# Reading the interface between a minibinder and a SET domain protein

The binder covers a patch of loops, short helical stretches and strand residues on a SET domain-containing protein from Clupeocephala. This surface mixes aromatic and aliphatic side chains with charged groups and exposed backbone. Every structure here, and every gain, loss or tie, is a computational estimate rather than a measurement.

Target: MEMSATRPQRAKRNAKQDAAYYCSLGKDKEGFEAKYIDSFKGRGVFSCRPFEKGDFLFEYRGEVITKKEQENRERIYHNALKVFMFDFQFNGQQLCVDAAREDGSLGRLVNDDEVNPNSKIKVTRVDGRPHLCLFAIKDIGSGEEITYNYGNSDWPWRSKVVI

Starting binder, with three helices and 75 residues: MEGIYKKLSPKEKQAFRKFLKELLKSAKAAGLEAEAREIERALKSSGDPESKAEELISEYRLAFREFLEEFRKNQ

Predicted structure:
Amino acid sequence: MEMSATRPQRAKRNAKQDAAYYCSLGKDKEGFEAKYIDSFKGRGVFSCRPFEKGDFLFEYRGEVITKKEQENRERIYHNALKVFMFDFQFNGQQLCVDAAREDGSLGRLVNDDEVNPNSKIKVTRVDGRPHLCLFAIKDIGSGEEITYNYGNSDWPWRSKVVI
Amino acid sequence: MEGIYKKLSPKEKQAFRKFLKELLKSAKAAGLEAEAREIERALKSSGDPESKAEELISEYRLAFREFLEEFRKNQ
């Protein structure tokens, strides 16, 4: 039988190294699944194992574009596509990740939770380029839905259900 | 569980078809081919178009609710 591998956990370095590795690879790490929830929420992303506060989860993957290109696309995009655009700043520049293209990635499927999210998006530098990465802000149990706060906008789904 | 599409009136279903045609035009213009194909499947009568419609409502829930709210205001 191979030896037991009880090693000191270096969560902060592992989380940053994890993020860099998967961002460079362009793939999501294992441990999550996308599932249908209901007609109101649609699909969501669920953890398949426990994660600790501070752990890297996955990237909000899409095309990084300038503010000018974002404005050009918004003239073509139906509102249903615009919701996949995530604005951020990097090195004093206004940028956007456009995730409207379905690419099988998890980040674009994560739902909003204004009240009790378990993750947040951070701008992460990987090989000099910006990536939007989700990190756990609390311990996450197996089977728990991954959520983050979409921000302070008045999002329609945050109010009472309208028939 | 009952889906949102199943509860729509005949006029609402007709308006939703127009919504999908507008979304399809946008997806094609944007070069979003896989997305366009999913929308086309919901517009075709083959297969299970009601199930596909429920999936699209879930995928595009924000815009769908805005569309439905505006449609009902104008009745």

Each trial is compared with the reference, the best design up to that point. Changed residues belong to the binder, and the partners they touch belong to the target.

## Helix 3 and the binder's loops

Q: Ile4 touches Ser39, Ser58 grazes Tyr36 and Gly42, Leu62 meets Val83 and Trp157, and Glu69 has no steady partner. What does I4V/S58A/L62Y/E69R do to binding?

A: It enhances predicted binding and becomes the reference. Val4 keeps Ser39, Ala58 settles against Tyr36 and Gly42, and Arg69 stays free. Tyr62 keeps Val83 and trades Trp157 for a hydrogen bond to the Asp112 backbone. Closer packing and the new bond may both help.

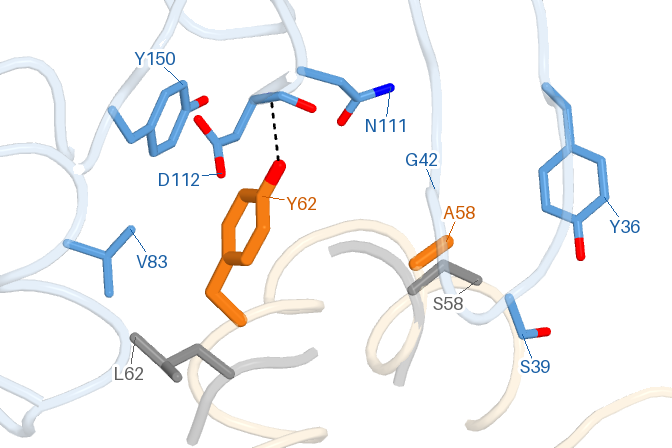
L62Y and S58A near Tyr36, Gly42, Val83 and Asp112, with old side chains gray, new ones orange and target residues blue. The close-ups each come from a single predicted structure, whose polar contacts are dashed; only those that persist from model to model count as bonds in the text.

Q: Leu32 rests on Leu81 and Arg101, while Phe64 makes no lasting contact. Is L32F/F64W an improvement?

A: No, it is predicted to be on par, and the reference stays. Phe32 adds Tyr77 and Ala100, and Trp64 remains unengaged. Binder Tyr60 loses target Phe84, perhaps offsetting the extra contact.

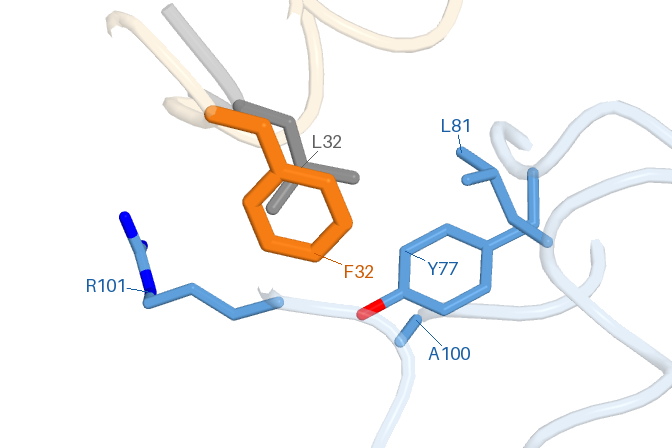
L32F beside Tyr77, Leu81, Ala100 and Arg101.

Q: Glu22 brushes His78, Ala58 meets Tyr36 and Gly42, and Phe64 is free. Glu59 forms salt bridges with Arg43 and Arg108 but lies near Glu102. How does E22L/A58K/E59I/F64Y affect binding strength?

A: Predicted strength falls sharply, and the binder cannot be placed reliably. Lysine may be too long for position 58, and isoleucine cannot form salt bridges.

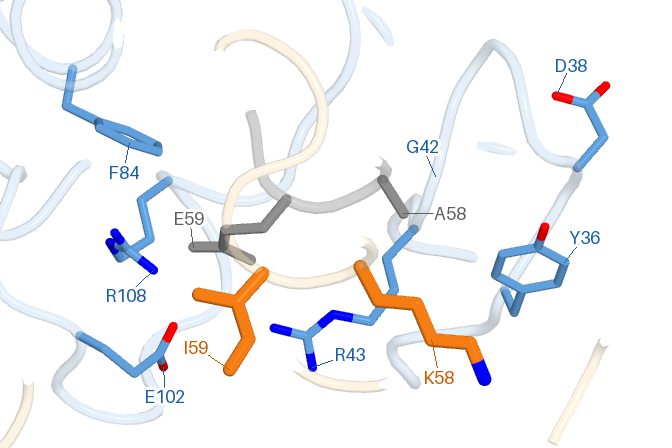
E59I and A58K near Tyr36, Gly42, Arg43 and Arg108.

## Helix 1 and the neighboring helices

Q: Leu23 contacts His78, Ala80 and Leu81. Ser26 hydrogen-bonds to the Ile76 and His78 backbone, and Arg61 to Asn111 and the Lys41 backbone. Is binding worse or better with L23I/S26E/R61E?

A: Much worse in the prediction, with no dependable binding mode. Glutamate normally cannot donate hydrogen bonds, so both polar anchors are probably lost.

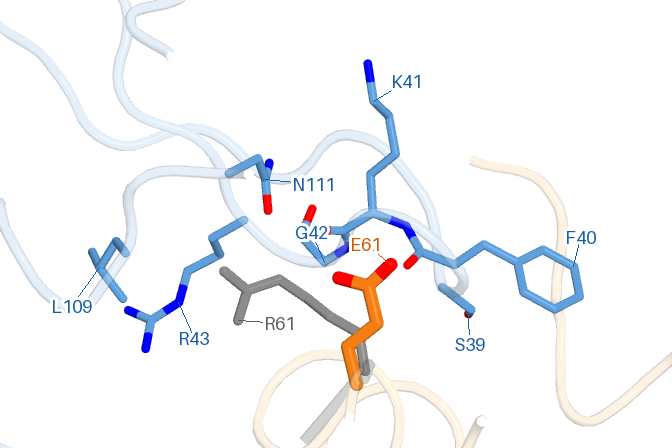
R61E, overlaid on the reference pose, near Lys41, Gly42 and Asn111.

Q: Ser26 bonds to the Ile76 and His78 backbone, Phe64 has no partner, and Arg65 bonds to the Phe40 backbone. What does S26A/F64M/R65D do to binding?

A: It severely impairs modelled binding, leaving the docking uncertain. Ala26 and Asp65 both give up hydrogen-bond donors, a plausible cause.

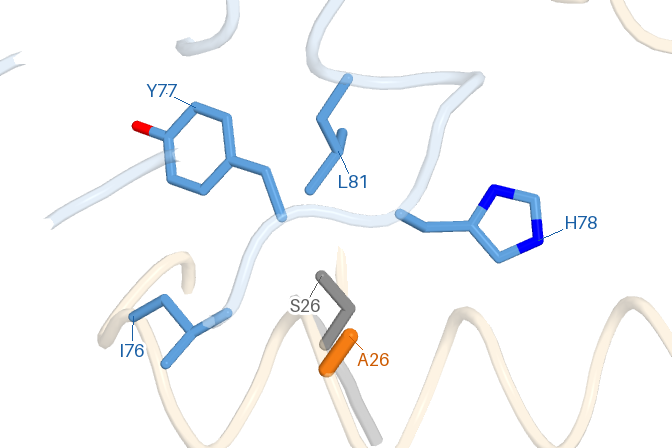
S26A, overlaid on the reference pose, beside Ile76, Tyr77 and His78.

Q: Glu35 hydrogen-bonds to the Glu102 backbone, and Ala58 lies against Tyr36 and Gly42. Does E35D/A58N improve on the reference?

A: No, it is a large predicted step backward, without a trustworthy pose. Aspartate may fall short of the backbone, or asparagine may crowd a tight site.

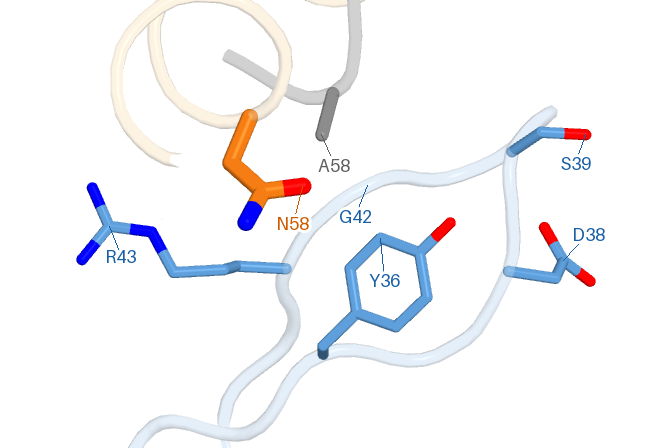
A58N beside Tyr36, Ser39 and Gly42.

Q: Phe19 leans on His78, which Glu22 only skims. What is the impact of F19M/E22N on binding strength?

A: Computed strength is essentially unaffected, and the reference stands. Met19 and Asn22 reproduce the old contacts, suggesting some tolerance at this edge.

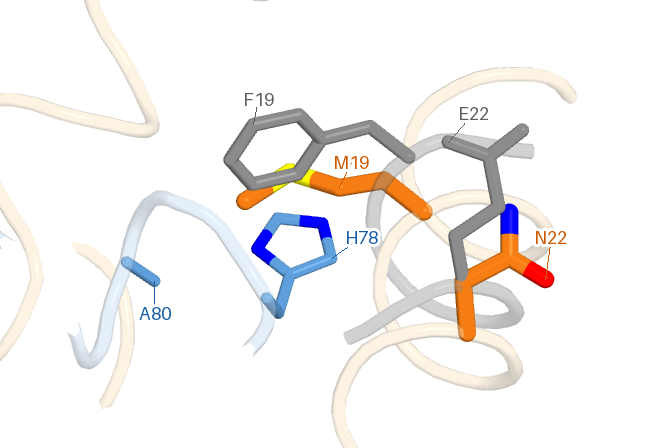
F19M and E22N near His78 and Ala80.

## Polar contacts along the helices

Q: Glu35 bonds to the Glu102 backbone, while Arg61 bonds to Asn111 and the Lys41 backbone. Is binding worse or better with E35Q/R61K?

A: Better, by prediction, and this becomes the reference. Gln35 adds a bond to the Ala100 backbone and lies along Arg101 and Glu102. Lys61 keeps the old bonds and adds the Arg43 backbone, though binder Tyr60 loses target Phe84. Glutamine's amide can donate as well as accept hydrogen bonds, and the fuller backbone bonding at both sites probably helps.

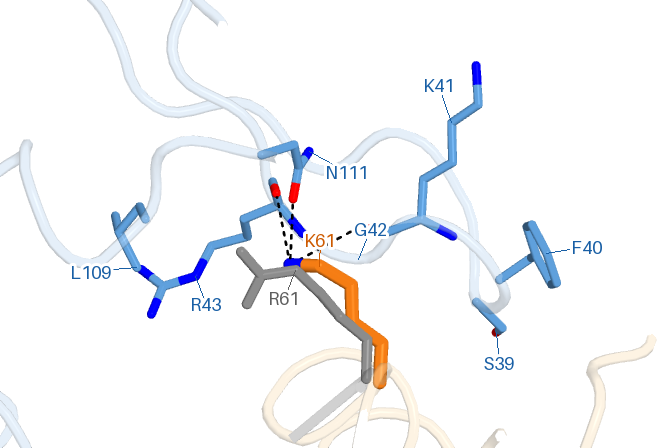
R61K among Lys41, Gly42, Arg43 and Asn111.

Q: Gln14 has no steady partner, and Glu66 rests on Pro156. What does Q14K/E66Q do to binding?

A: It leaves predicted binding about unchanged and is not kept. Lys14 stays free, and Gln66 only brushes Asn79 and Pro156, so the charge at 66 seems dispensable.

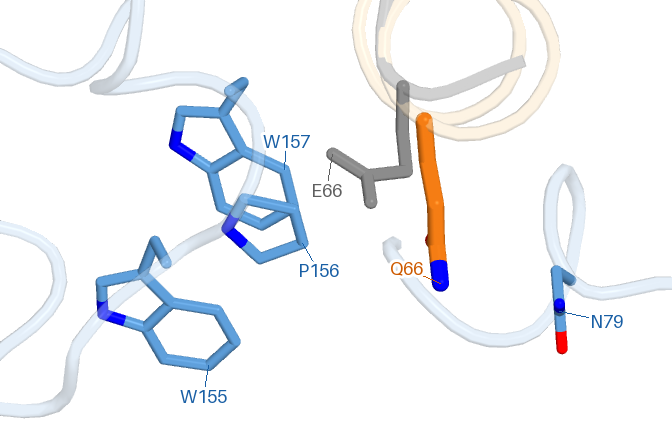
E66Q near Asn79 and Pro156.

Q: Lys7 is unengaged, Phe19 touches His78, and Glu59 pairs with Arg43 and Arg108 close to the like-charged Glu102. Is K7R/F19W/E59W an improvement?

A: Yes, a predicted improvement, and the new reference. Arg7 grazes Ile163, Trp19 covers His78 and Ala80, and Trp59 lies against Arg43 and Glu102. Binder Val4 and Glu54 gain contacts around target Ser39, while binder Gly31 loses its bond to target Arg101. Broad rings and relief of charge repulsion may outweigh the lost salt bridges, though no single change can be credited.

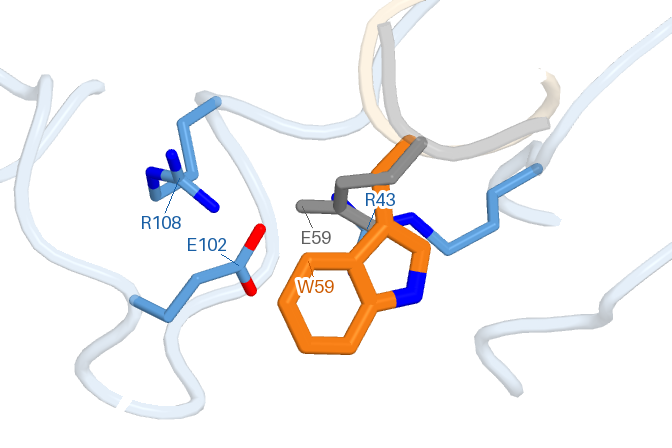
E59W beside Arg43, Glu102 and Arg108.

## The length of helix 3 and its flanks

Q: Trp19 covers His78 and Ala80, Glu33 skims Arg101, and Lys61 bonds to Lys41, Arg43 and Asn111. Tyr62 now touches Val83, Tyr150 and Trp157 and bonds to Asn111 and Asp112. How does W19F/E33R/K61R/Y62D affect binding strength?

A: Predicted strength drops steeply, and no reliable complex emerges. Phe19 and Arg61 both appear in earlier references, so suspicion falls on Asp62, a charge among hydrophobic partners, or on Arg33 near target Arg101.

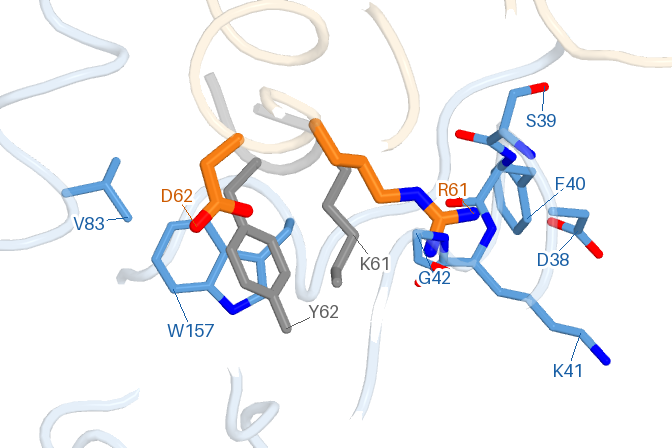
Y62D and K61R, overlaid on the reference pose, near Lys41, Val83 and Trp157.

Q: Glu66 rests on Pro156, and Arg69 lightly touches Pro156 and Val161. Is binding worse or better with E66A/R69A?

A: Far worse, as modelled. Ala66 only grazes Pro156, while Ala69 sits against it. Binder Val4 and Ile57 lose packing against target Ser39, and binder Gln35 loses its bond to target Glu102. The local contacts do not explain so large a drop.

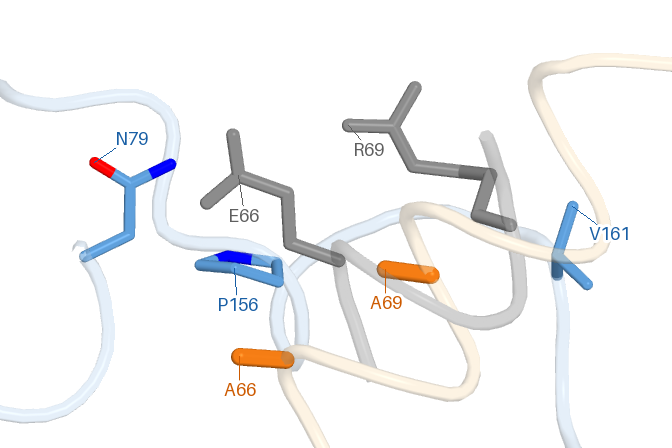
E66A and R69A near Asn79, Pro156 and Val161.

Q: Leu23 meets His78, Ala80 and Leu81, Ser26 bonds to the Ile76 and His78 backbone, and Trp59 covers Arg43 and Glu102. What does L23M/S26N/W59R do to binding?

A: It greatly impairs predicted binding, and the binder's placement becomes doubtful. Asparagine may not fit serine's niche, and Arg59 could repel target Arg43.

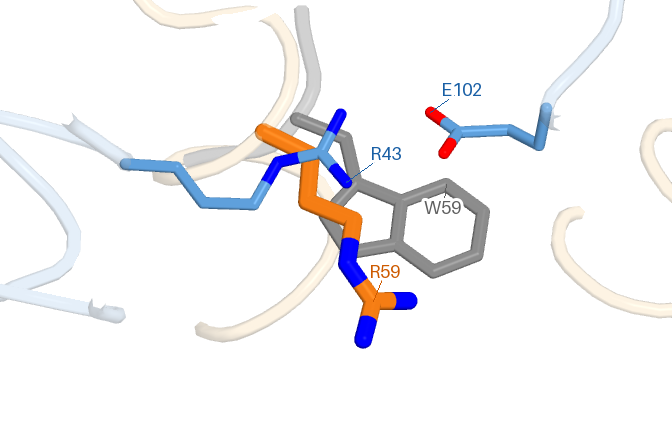
W59R, overlaid on the reference pose, beside Arg43 and Glu102.

Q: Leu23 touches His78, Ala80 and Leu81, and Ala58 touches Tyr36 and Gly42. Gln35 bonds to the backbone of Ala100 and Glu102, and Arg65 to that of Phe40. Does L23F/Q35E/A58S/R65K improve on the reference?

A: No, it is computed to be on par and is not kept. Phe23 retains leucine's partners, Glu35 keeps only Glu102, and Ser58 only Tyr36. Lys65 trades its bond for packing against Phe40 and Trp157. Elsewhere, binder Arg7 gains contact while binder Val4, Ser26 and Leu32 lose some. Small gains and losses may cancel.

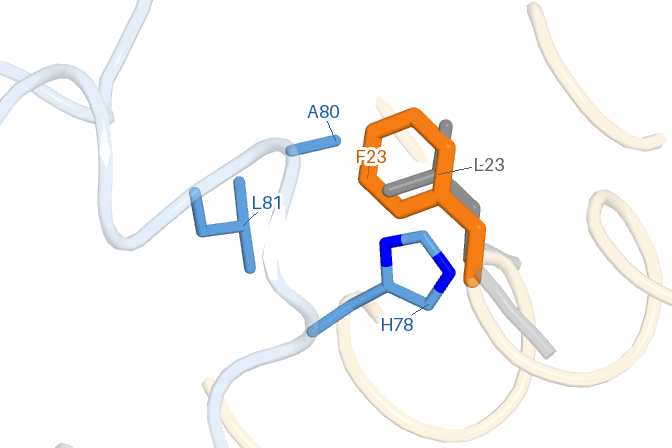
L23F against His78, Ala80 and Leu81.

## Hydrophobic patches and the binder's termini

Q: Val4 contacts Ser39, Phe40 and Ile163, Ala29 skims Ile76, Tyr62 sits among Val83, Tyr150 and Trp157, and Ala63 meets Ala80. What is the impact of V4K/A29I/Y62R/A63D on binding strength?

A: Predicted strength decreases greatly. Lys4 disengages, Arg62 merely brushes Phe40 and Asn111, and binder Lys61 loses its bond to target Lys41. Ile29 settles on Ile76 and Asp63 bonds to the Ala80 backbone, but these gains apparently cannot replace the lost hydrophobic packing.

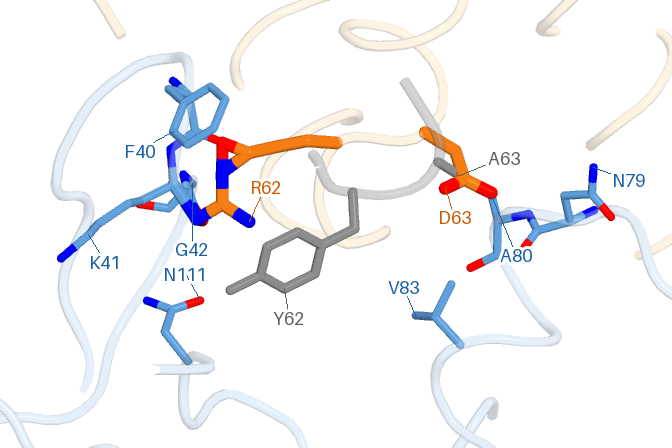
Y62R and A63D near Phe40, Ala80, Val83 and Asn111.

Q: Gly3 grazes Ser39, and Leu32 touches Leu81, Ala100 and Arg101. Lys61 bonds to Lys41, Arg43 and Asn111, and Tyr62 meets Val83, Tyr150 and Trp157. Is binding worse or better with G3L/L32E/K61E/Y62K?

A: It is expected to be much worse, with no credible docking. Likely causes are the charges at hydrophobic positions 32 and 62 and the lost donor at 61.

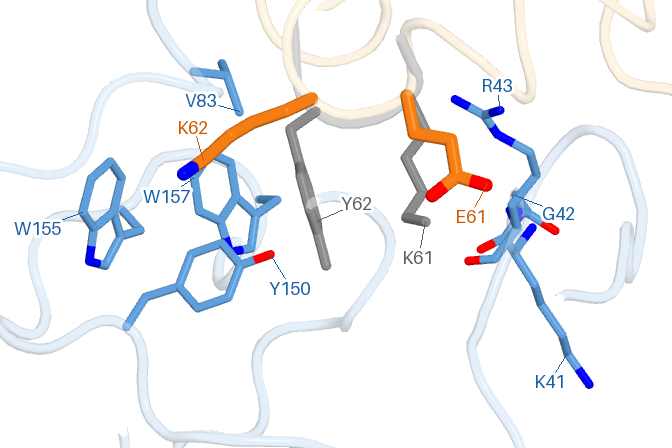
Y62K and K61E, overlaid on the reference pose, near Lys41, Arg43, Val83 and Trp157.

Q: Arg7 brushes Ile163, and Glu66 rests on Pro156. Gln35 bonds to the backbone of Ala100 and Glu102, and Arg72 to that of Val162. What does R7K/Q35Y/E66N/R72E do to binding?

A: It strongly impairs predicted binding, leaving the pose unresolved. Bulky Tyr35 may disrupt glutamine's bonds, and Glu72 probably cannot replace arginine as a donor.

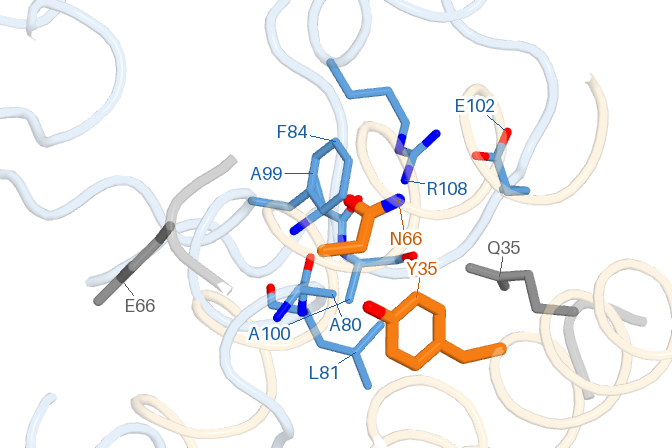
Q35Y and E66N, overlaid on the reference pose, with Leu81, Phe84, Ala100 and Glu102.

## What this target wants from a binder

The best design overall combines I4V/S58A/L62Y/E69R, E35Q/R61K and K7R/F19W/E59W. Its interface is modelled with confidence, and it is predicted to bind far better than the start.

Final binder: MEGVYKRLSPKEKQAFRKWLKELLKSAKAAGLEAQAREIERALKSSGDPESKAEELIAWYKYAFREFLREFRKNQ

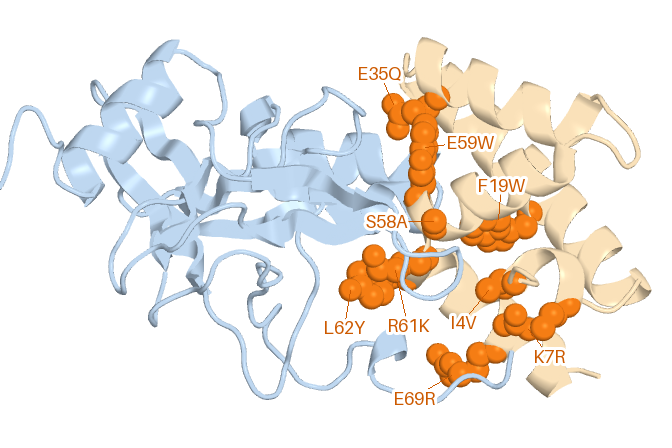
The final complex, with the target pale blue, the binder pale orange and side chains that differ from the start as orange spheres.

Because the changes come in groups, preferences at single positions are inferences. The predictions favor hydrophobic binder residues at 19, 23 and 32, covering the target from His78 to Leu81, and at 4, beside target Phe40. On helix 3, they favor a small residue at 58, tryptophan at 59, and tyrosine at 62, whose ring meets target Val83, Tyr150 and Trp157 while its hydroxyl can hydrogen-bond.

They also favor donors that reach the target's backbone: binder Ser26, Gln35, Lys61 and Arg72, with Arg65 replaceable by lysine in one neutral variant.

The changes to avoid are those seen in variants with large predicted losses: charges at binder positions 4, 32 or 62, anything larger than serine at 58, replacement of Ser26, acidic residues at 61, 65 or 72, and trimming both 66 and 69 to alanine.